# Nanobody substitutions against a Pseudonocardia PIN domain protein

The target is a PIN domain-containing protein from Pseudonocardia: MITCDTSVIVAAFARWHEDHLLAARALGRVDALVDHVVVESYSVLTRLPPARRVPPSLVAAFIDRHFPAAIPRLGYPASGEVLNSALPAGISGGSVYDLVVALTAARADATLISLDQRATSTYEAAGVRFELLRPAQR

The starting nanobody, numbered sequentially along its chain, is: QVQLQESGGGLVQAGGSLRLSCAASGSISSKYYMTWYRQAPGKQREWVATMTSSGNTFYASSVEGRFTLSRDNAKNTVYLQMNSLKPEDTAVYYCNLLQRRRRYWGQGTQVTVSS

Folding the sequences together gives this model.
């Protein structure tokens, strides 16, 4: 089972994104959606700077078109589970939402695909199996 | 070489209950996902519930609290207990098994909920 984080959804939506083609191709591998990722993708795309800002209805239409009712939706973990993982790992602030995504994917036994290198320390701390779509150059 | 057989469908009045079974036979991995889908006439197939390889469960919002997955590992069978059934639950229910990156489908079982 493969799911993704917000970085993949946003890049796959945004034709101007440098990773657009990579993300759009990777979206074909996704067979489950994290509920938080859907909500966060909507928030991010509707809050872009005015030149790039997306109407809310277009974001909803994109999600419906690429992730129809046949795609499993992975619900939020219990808040106690999130906090019990965050505190010993020293995870705070906005990184708590990366932890929500990682714990959800881990509970589903899914591999989490991502374009977000900044989240990798949180994903490692959560113990989720993840794949960076654009690994370091070698 | 995996075969799936759904059973337990039928006609039931609104508010009633049914228990669906999905029995898997053949080369079954110890790590598999079992998913129930449903398709009503003239509608797209929709996801109902998934049991993960570790036994965790996820449900569509339309069925959460009414439907419950369980598993009998000795029989390679997953059950969908459907309570408080509504006319909108009327559909053909399909089980799907995912293992080793391959998906296997059953033939489906009809569930009809009358008002």
């Amino acid at each position: 089972m493969i799911t993704c984080d917000t970085s993949v959804i946003v890049a796959a939506f945004a034709r101007w994104h440098e990773d657009h083609l990579l993300a759009a191709r990777a979206l074909g591998r996704v067979d489950a959606l994290v509920d938080h990722v859907v909500v966060e993708s909507y928030s991010v795309l509707t809050r872009l700077p005015p030149a790039r800002r997306v109407p809310p209805s277009l974001v909803a239409a994109f999600i419906d078109r690429h992730f129809p009712a046949a795609i499993p939706r992975l619900g939020y973990p219990a808040s106690g589970e999130v906090l019990n993982s965050a505190l010993p790992a020293g995870i705070s602030g906005g990184s708590v939402y990366d932890l929500v995504v990682a714990l959800t994917a881990a509970r589903a036994d899914a591999t989490l695909i991502s374009l977000d290198q900044r989240a990798t320390s949180t994903y490692e701390a959560a113990g989720v199996r993840f794949e960076l779509l654009r690994p370091a150059q070698r | 070489q995996v075969q799936l057989q759904e059973s337990g469908g039928g006609l039931v009045q609104a508010g009633g209950s049914l228990r669906l079974s999905c029995a898997a036979s053949g080369s079954i991995s110890s790590k598999y996902y079992m998913t129930w889908y449903r398709q009503a006439p003239g509608k797209q197939r929709e996801w109902v519930a998934t049991m993960t390889s570790s036994g965790n469960t996820f449900y569509a919002s339309s069925v959460e609290g009414r439907f419950t997955l369980s598993r009998d590992n000795a029989k390679n069978t997953v059950y969908l207990q459907m309570n408080s059934l509504k006319p909108e639950d009327t559909a053909v229910y399909y089980c799907n098994l995912l293992q080793r990156r391959r998906r296997y489908w059953g033939q489906g079982t009809q569930v009809t909920v009358s008002s």

None of these binders has been made or assayed, so every structure and binding effect is a prediction.

## CDR2 and the target surface it faces

Problem: What does T52S, in the binder's CDR2, do to the starting design?

Solution: It is computed to be favorable, and this variant becomes the parent. Like threonine, serine lies against target A108 and hydrogen-bonds to target D109, but it also nestles against D109. Binder Y33 gives up its bond to the A108 backbone. Dropping the methyl group probably lets the hydroxyl-bearing side chain fit more closely.

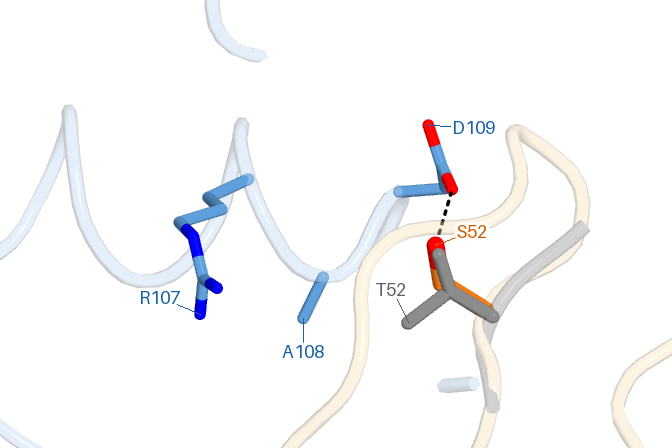
T52S near target R107, A108 and D109, with the old side chain in gray, the new one in orange and target residues in blue. The close-ups each come from a single predicted structure, whose polar contacts are dashed; the text follows the consensus of the predictions, so the two can differ.

Problem: How does F58L, farther along CDR2, compare with the parent?

Solution: It is far inferior by the score. The parent's phenylalanine rests on target L74, R107 and A108, whereas the variant yields no reliable binding pose. Leucine is also hydrophobic, so the ring's size and flat shape may be what matters.

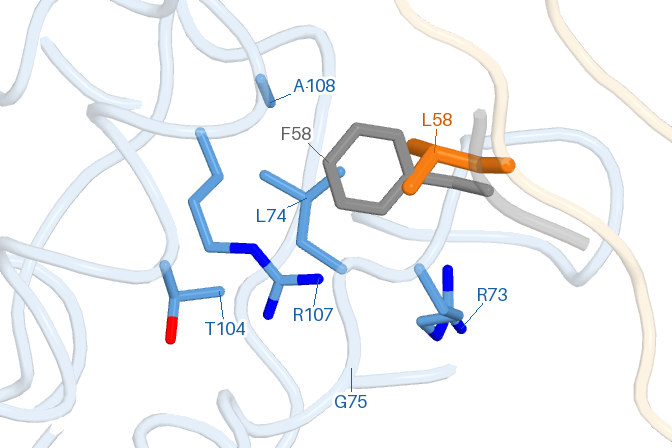
F58L with target L74, R107, A108 and nearby residues.

Problem: What follows from T50V, at the start of CDR2?

Solution: The substitution is expected to help and is carried forward. Both side chains only graze target M1 and P72, and binder W47 loses contact with target A70, so the contacts do not explain the gain. Replacing a hydroxyl with a methyl may suit these nonpolar neighbors.

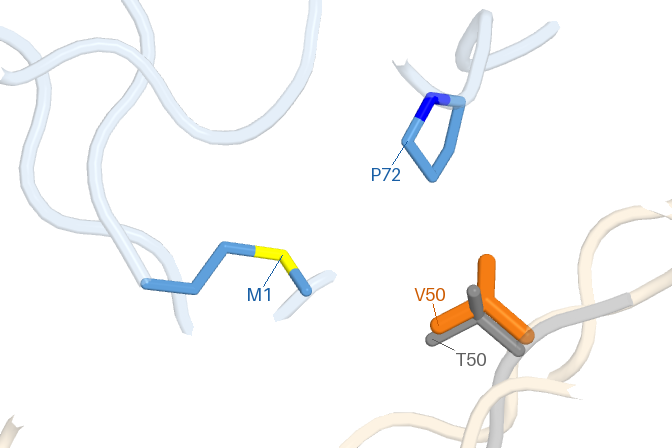
T50V beside target M1 and P72.

## The tip of CDR2

Problem: What happens when S54Y puts an aromatic ring at the loop's tip?

Solution: The complex is predicted to be strongly destabilized. Binder S54 hydrogen-bonds to target D109 through both backbone and side chain. Tyrosine touches D109 and keeps a bond, but not the backbone one. Although binder Y33 gains a bond to D109, binder S52 loses its hold on that residue and S53 loses its backbone bond. The ring seems to disturb the whole loop.

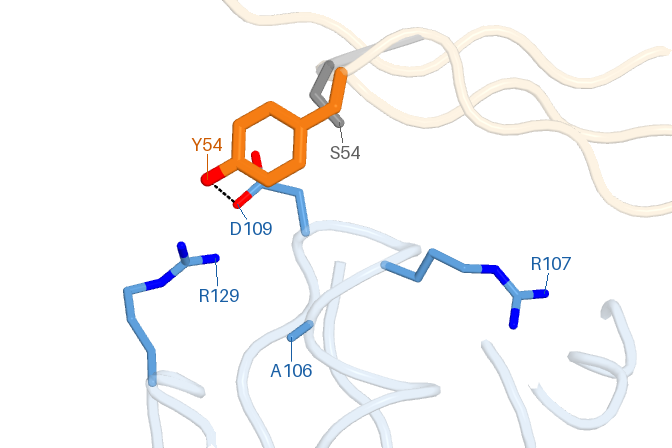
S54Y with target A106, R107, D109 and R129.

Problem: Next door, what is the effect of S53R?

Solution: It is computed to be unfavorable. Arginine keeps serine's backbone bond to target D109, but its other bond goes to the D109 backbone, and no salt bridge forms. Its positive charge sits near target R129, a likely source of repulsion. Binder T57 also loses a backbone bond to target R107, and binder L98 leaves target M1.

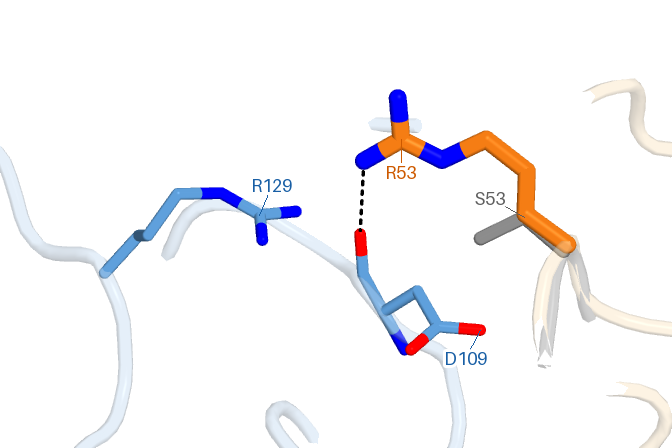
S53R with target D109 and R129.

Problem: How does the binder respond to S54H?

Solution: This variant is expected to hurt binding badly. Histidine contacts and hydrogen-bonds to target D109, yet the backbone bonds from binder positions 53 and 54 disappear, as do the contacts of binder S52 with D109. A new salt bridge from binder K31 to D109 does not compensate. As with tyrosine, a bond from the new residue appears to be a poor trade for the serine network.

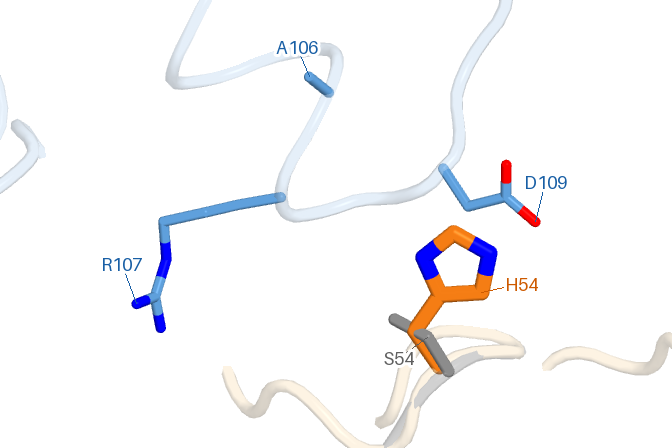
S54H with target A106, R107 and D109.

## The flanks of CDR2

Problem: Where does F58T, a change to a small polar side chain, leave the design?

Solution: It is predicted to be highly damaging. Threonine merely brushes target R73, L74 and A108, where phenylalanine lay firmly across L74, R107 and A108. Binder S52 loses its contacts with R107 and A108, and S53 its backbone bond to target D109, although binder K31 gains a salt bridge there. The ring may help seat the rest of CDR2.

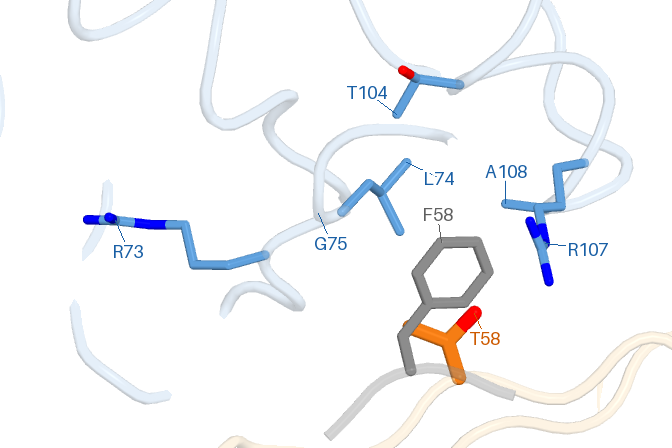
F58T with target R73, L74, R107, A108 and their neighbors.

Problem: What does V50P do at the base of the loop?

Solution: It is computed to be very unfavorable. The nanobody adopts a different pose, with proline faintly touching target N84 instead of M1 and P72. Proline restricts the backbone and lacks an amide hydrogen, so it may distort the strand leading into CDR2.

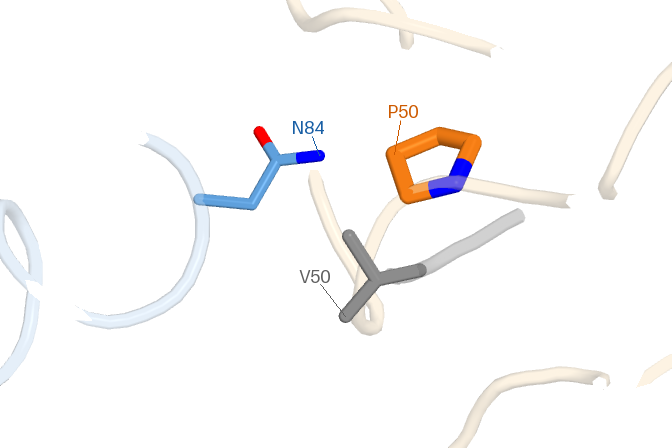
V50P near target N84, with the old binder laid onto the new pose.

Problem: With V50 in place, how does the reversion S52T fare?

Solution: Threonine is inferior by the score. In this parent, S52 hydrogen-bonds to the backbone of target R107 and sits snugly against D109, and threonine does neither. It retains the A108 contact and the D109 bond. The extra methyl again looks like a hindrance.

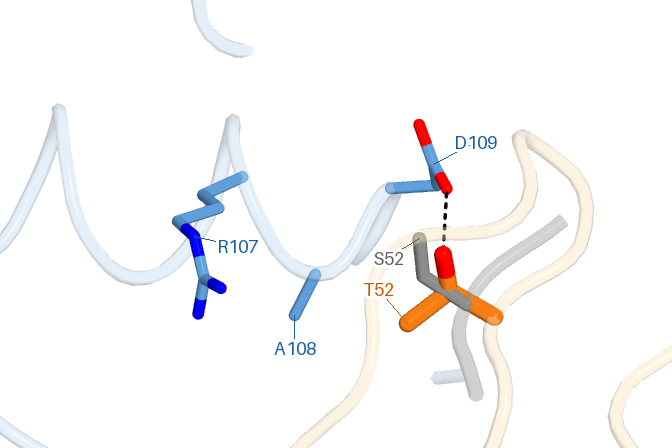
S52T with target R107, A108 and D109.

Problem: What results from enlarging binder position 50 with V50W?

Solution: The substitution is predicted to destabilize the complex. Tryptophan presses against target M1, P72, L74 and A108, far beyond valine's light touch, and binder Y37 gains a bond to the backbone of target A70. However, binder S52 loses its bond to the R107 backbone. The added bulk may nudge CDR2 out of position, outweighing the extra packing.

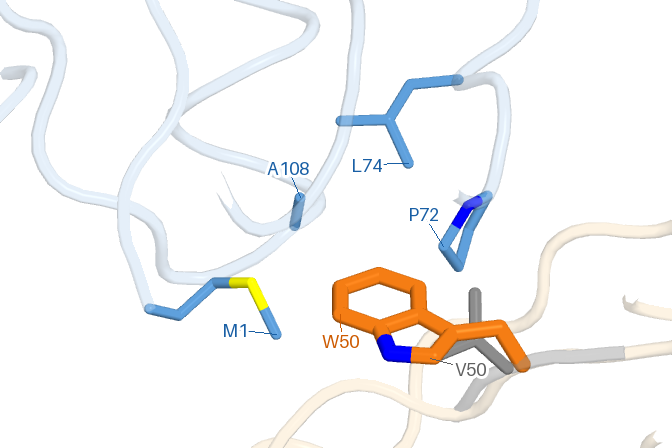
V50W among target M1, P72, L74 and A108.

Problem: How does the same large side chain fare in S52W?

Solution: It is expected to hurt severely. No dependable pose emerges to replace serine's contacts with target R107, A108 and D109. Together with the threonine result, this suggests that the site has little spare room.

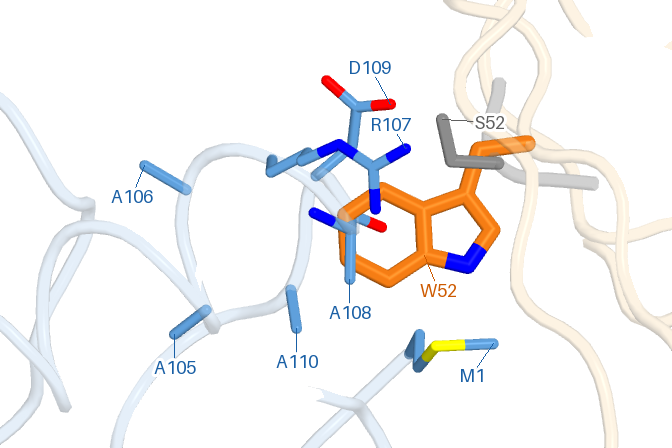
S52W laid onto the earlier design's pose, with target M1 and A105 through A110.

Problem: What is the consequence of adding a negative charge to CDR2 with T57D?

Solution: The change is computed to be unfavorable. Aspartate keeps threonine's backbone bond to target R107 but forms no salt bridge with it. Binder Y33 gains a bond to the target A108 backbone, and binder W47 regains target A70. Meanwhile, binder S52 loses its R107 and A108 contacts and S53 its backbone bond to D109, which probably accounts for the decline.

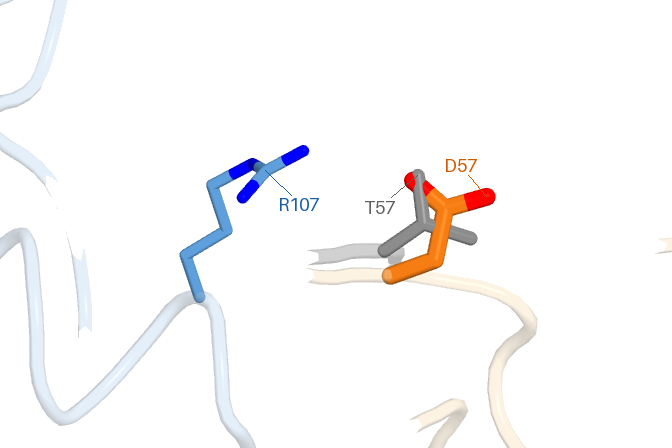
T57D beside target R107.

Problem: How does the branched, nonpolar substitution F58V compare with the parent?

Solution: It is far inferior by the score. Of phenylalanine's target partners, valine keeps only A108. Binder E46 and W47 lose their links to target A69, and binder S52 its bond to R107. New contacts from binder Y33, N56 and R101, to target M1, D109 and R29 respectively, do not make up the difference. Like leucine and threonine, valine seems too small to do the ring's job.

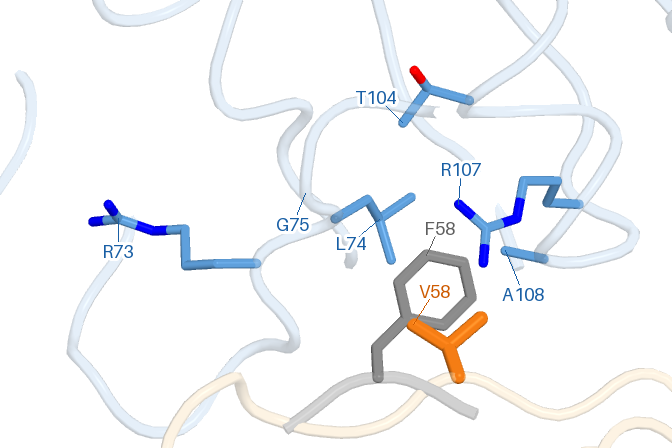
F58V with target L74, R107, A108 and surrounding residues.

## CDR1 and the neighboring CDR2 turn

Problem: What does exchanging one aromatic for another, Y33W in CDR1, do?

Solution: It is predicted to be advantageous, and the variant becomes the new parent. Both rings lie against target M1 and D109, but the hydrogen bond moves from the D109 backbone to the A108 backbone. The broader indole may cover this patch better while placing its NH near a backbone carbonyl.

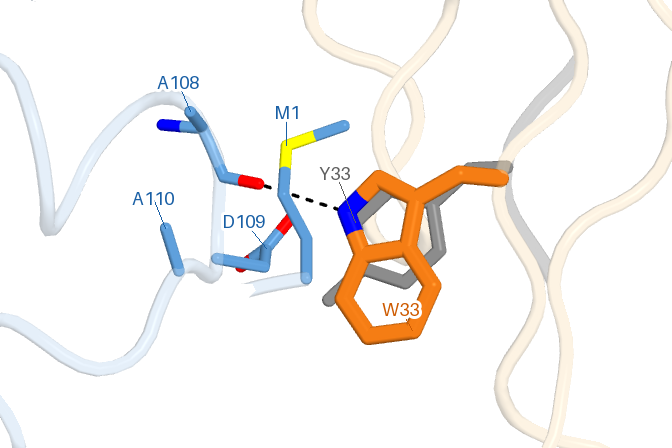
Y33W with target M1, A108, D109 and A110.

Problem: On this parent, what is the effect of S54D?

Solution: It is expected to hurt. Aspartate touches target D109 without serine's hydrogen bonds and brings like charges together. Binder S52 loses its D109 contacts and S53 its backbone bond, while binder K31 gains a salt bridge to D109. Charge repulsion may contribute, but tyrosine and histidine cause the same losses in neighboring residues, pointing to a shared need for a small side chain.

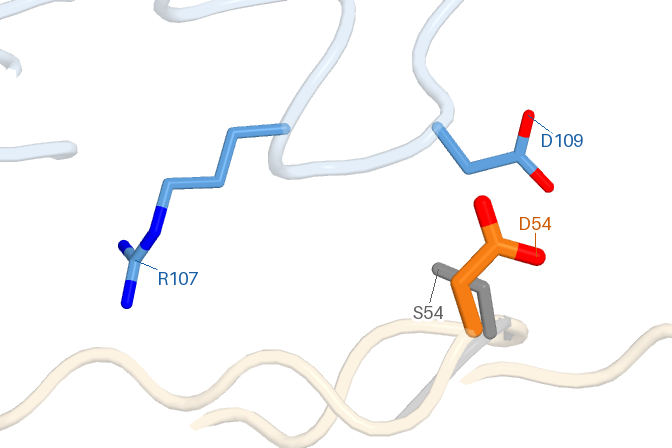
S54D with target R107 and D109.

Problem: What does N56W do just past the CDR2 turn?

Solution: It is predicted to destabilize the complex greatly. Tryptophan still leans on target R107 but lacks asparagine's bond to that residue's backbone. Binder S54 picks up such a bond, yet S52 loses its grip on target D109 and S53 loses its backbone bond. The bulky ring apparently rearranges the turn.

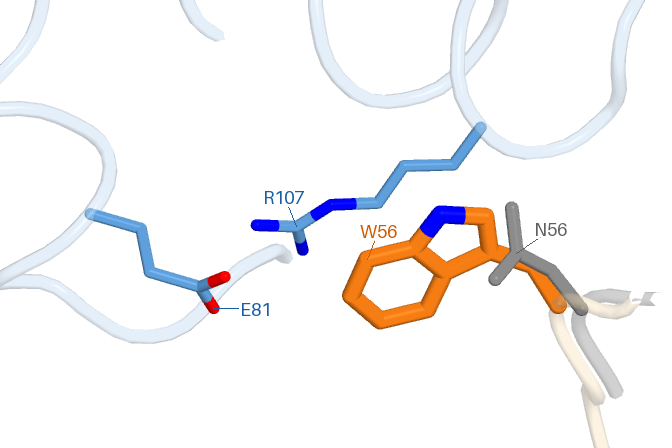
N56W with target E81 and R107.

## The interface as a whole

The best design carries Y33W, T50V and T52S. It is far superior to the start by the score, and its interface is predicted with confidence.

Its sequence is: QVQLQESGGGLVQAGGSLRLSCAASGSISSKYWMTWYRQAPGKQREWVAVMSSSGNTFYASSVEGRFTLSRDNAKNTVYLQMNSLKPEDTAVYYCNLLQRRRRYWGQGTQVTVSS

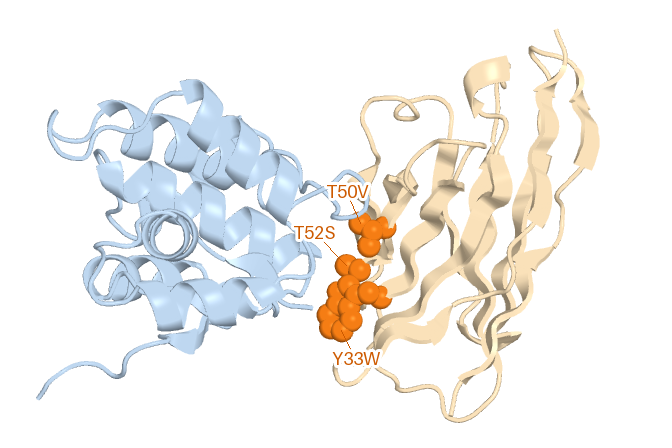
The final complex, with the target in pale blue, the binder in pale orange and the side chains that differ from the start as orange spheres.

The predictions favor a compact, polar CDR2 against target R107, A108 and D109, where a helix gives way to a loop. Serines at binder positions 52, 53 and 54 hydrogen-bond to D109, while S52 and N56 bond to the R107 backbone. Around them, the models prefer phenylalanine at 58 over target L74, R107 and A108, tryptophan at 33 against target M1 and D109, and a modest nonpolar valine at 50.

Other contacts are present but not probed by substitution. Binder Y37, E46 and W47 in the framework meet the target loop from A69 to R73. In CDR3, binder L98 touches target M1, and binder R101 and R103 form salt bridges with target D31.

The predictions argue against bulk at binder positions 50, 52, 54 and 56, proline at 50, and smaller side chains at 58. They also disfavor arginine at 53, near target R129, and aspartate at 54 or 57. Above all, they favor preserving the CDR2 hydrogen-bond network over adding packing or a salt bridge at its expense.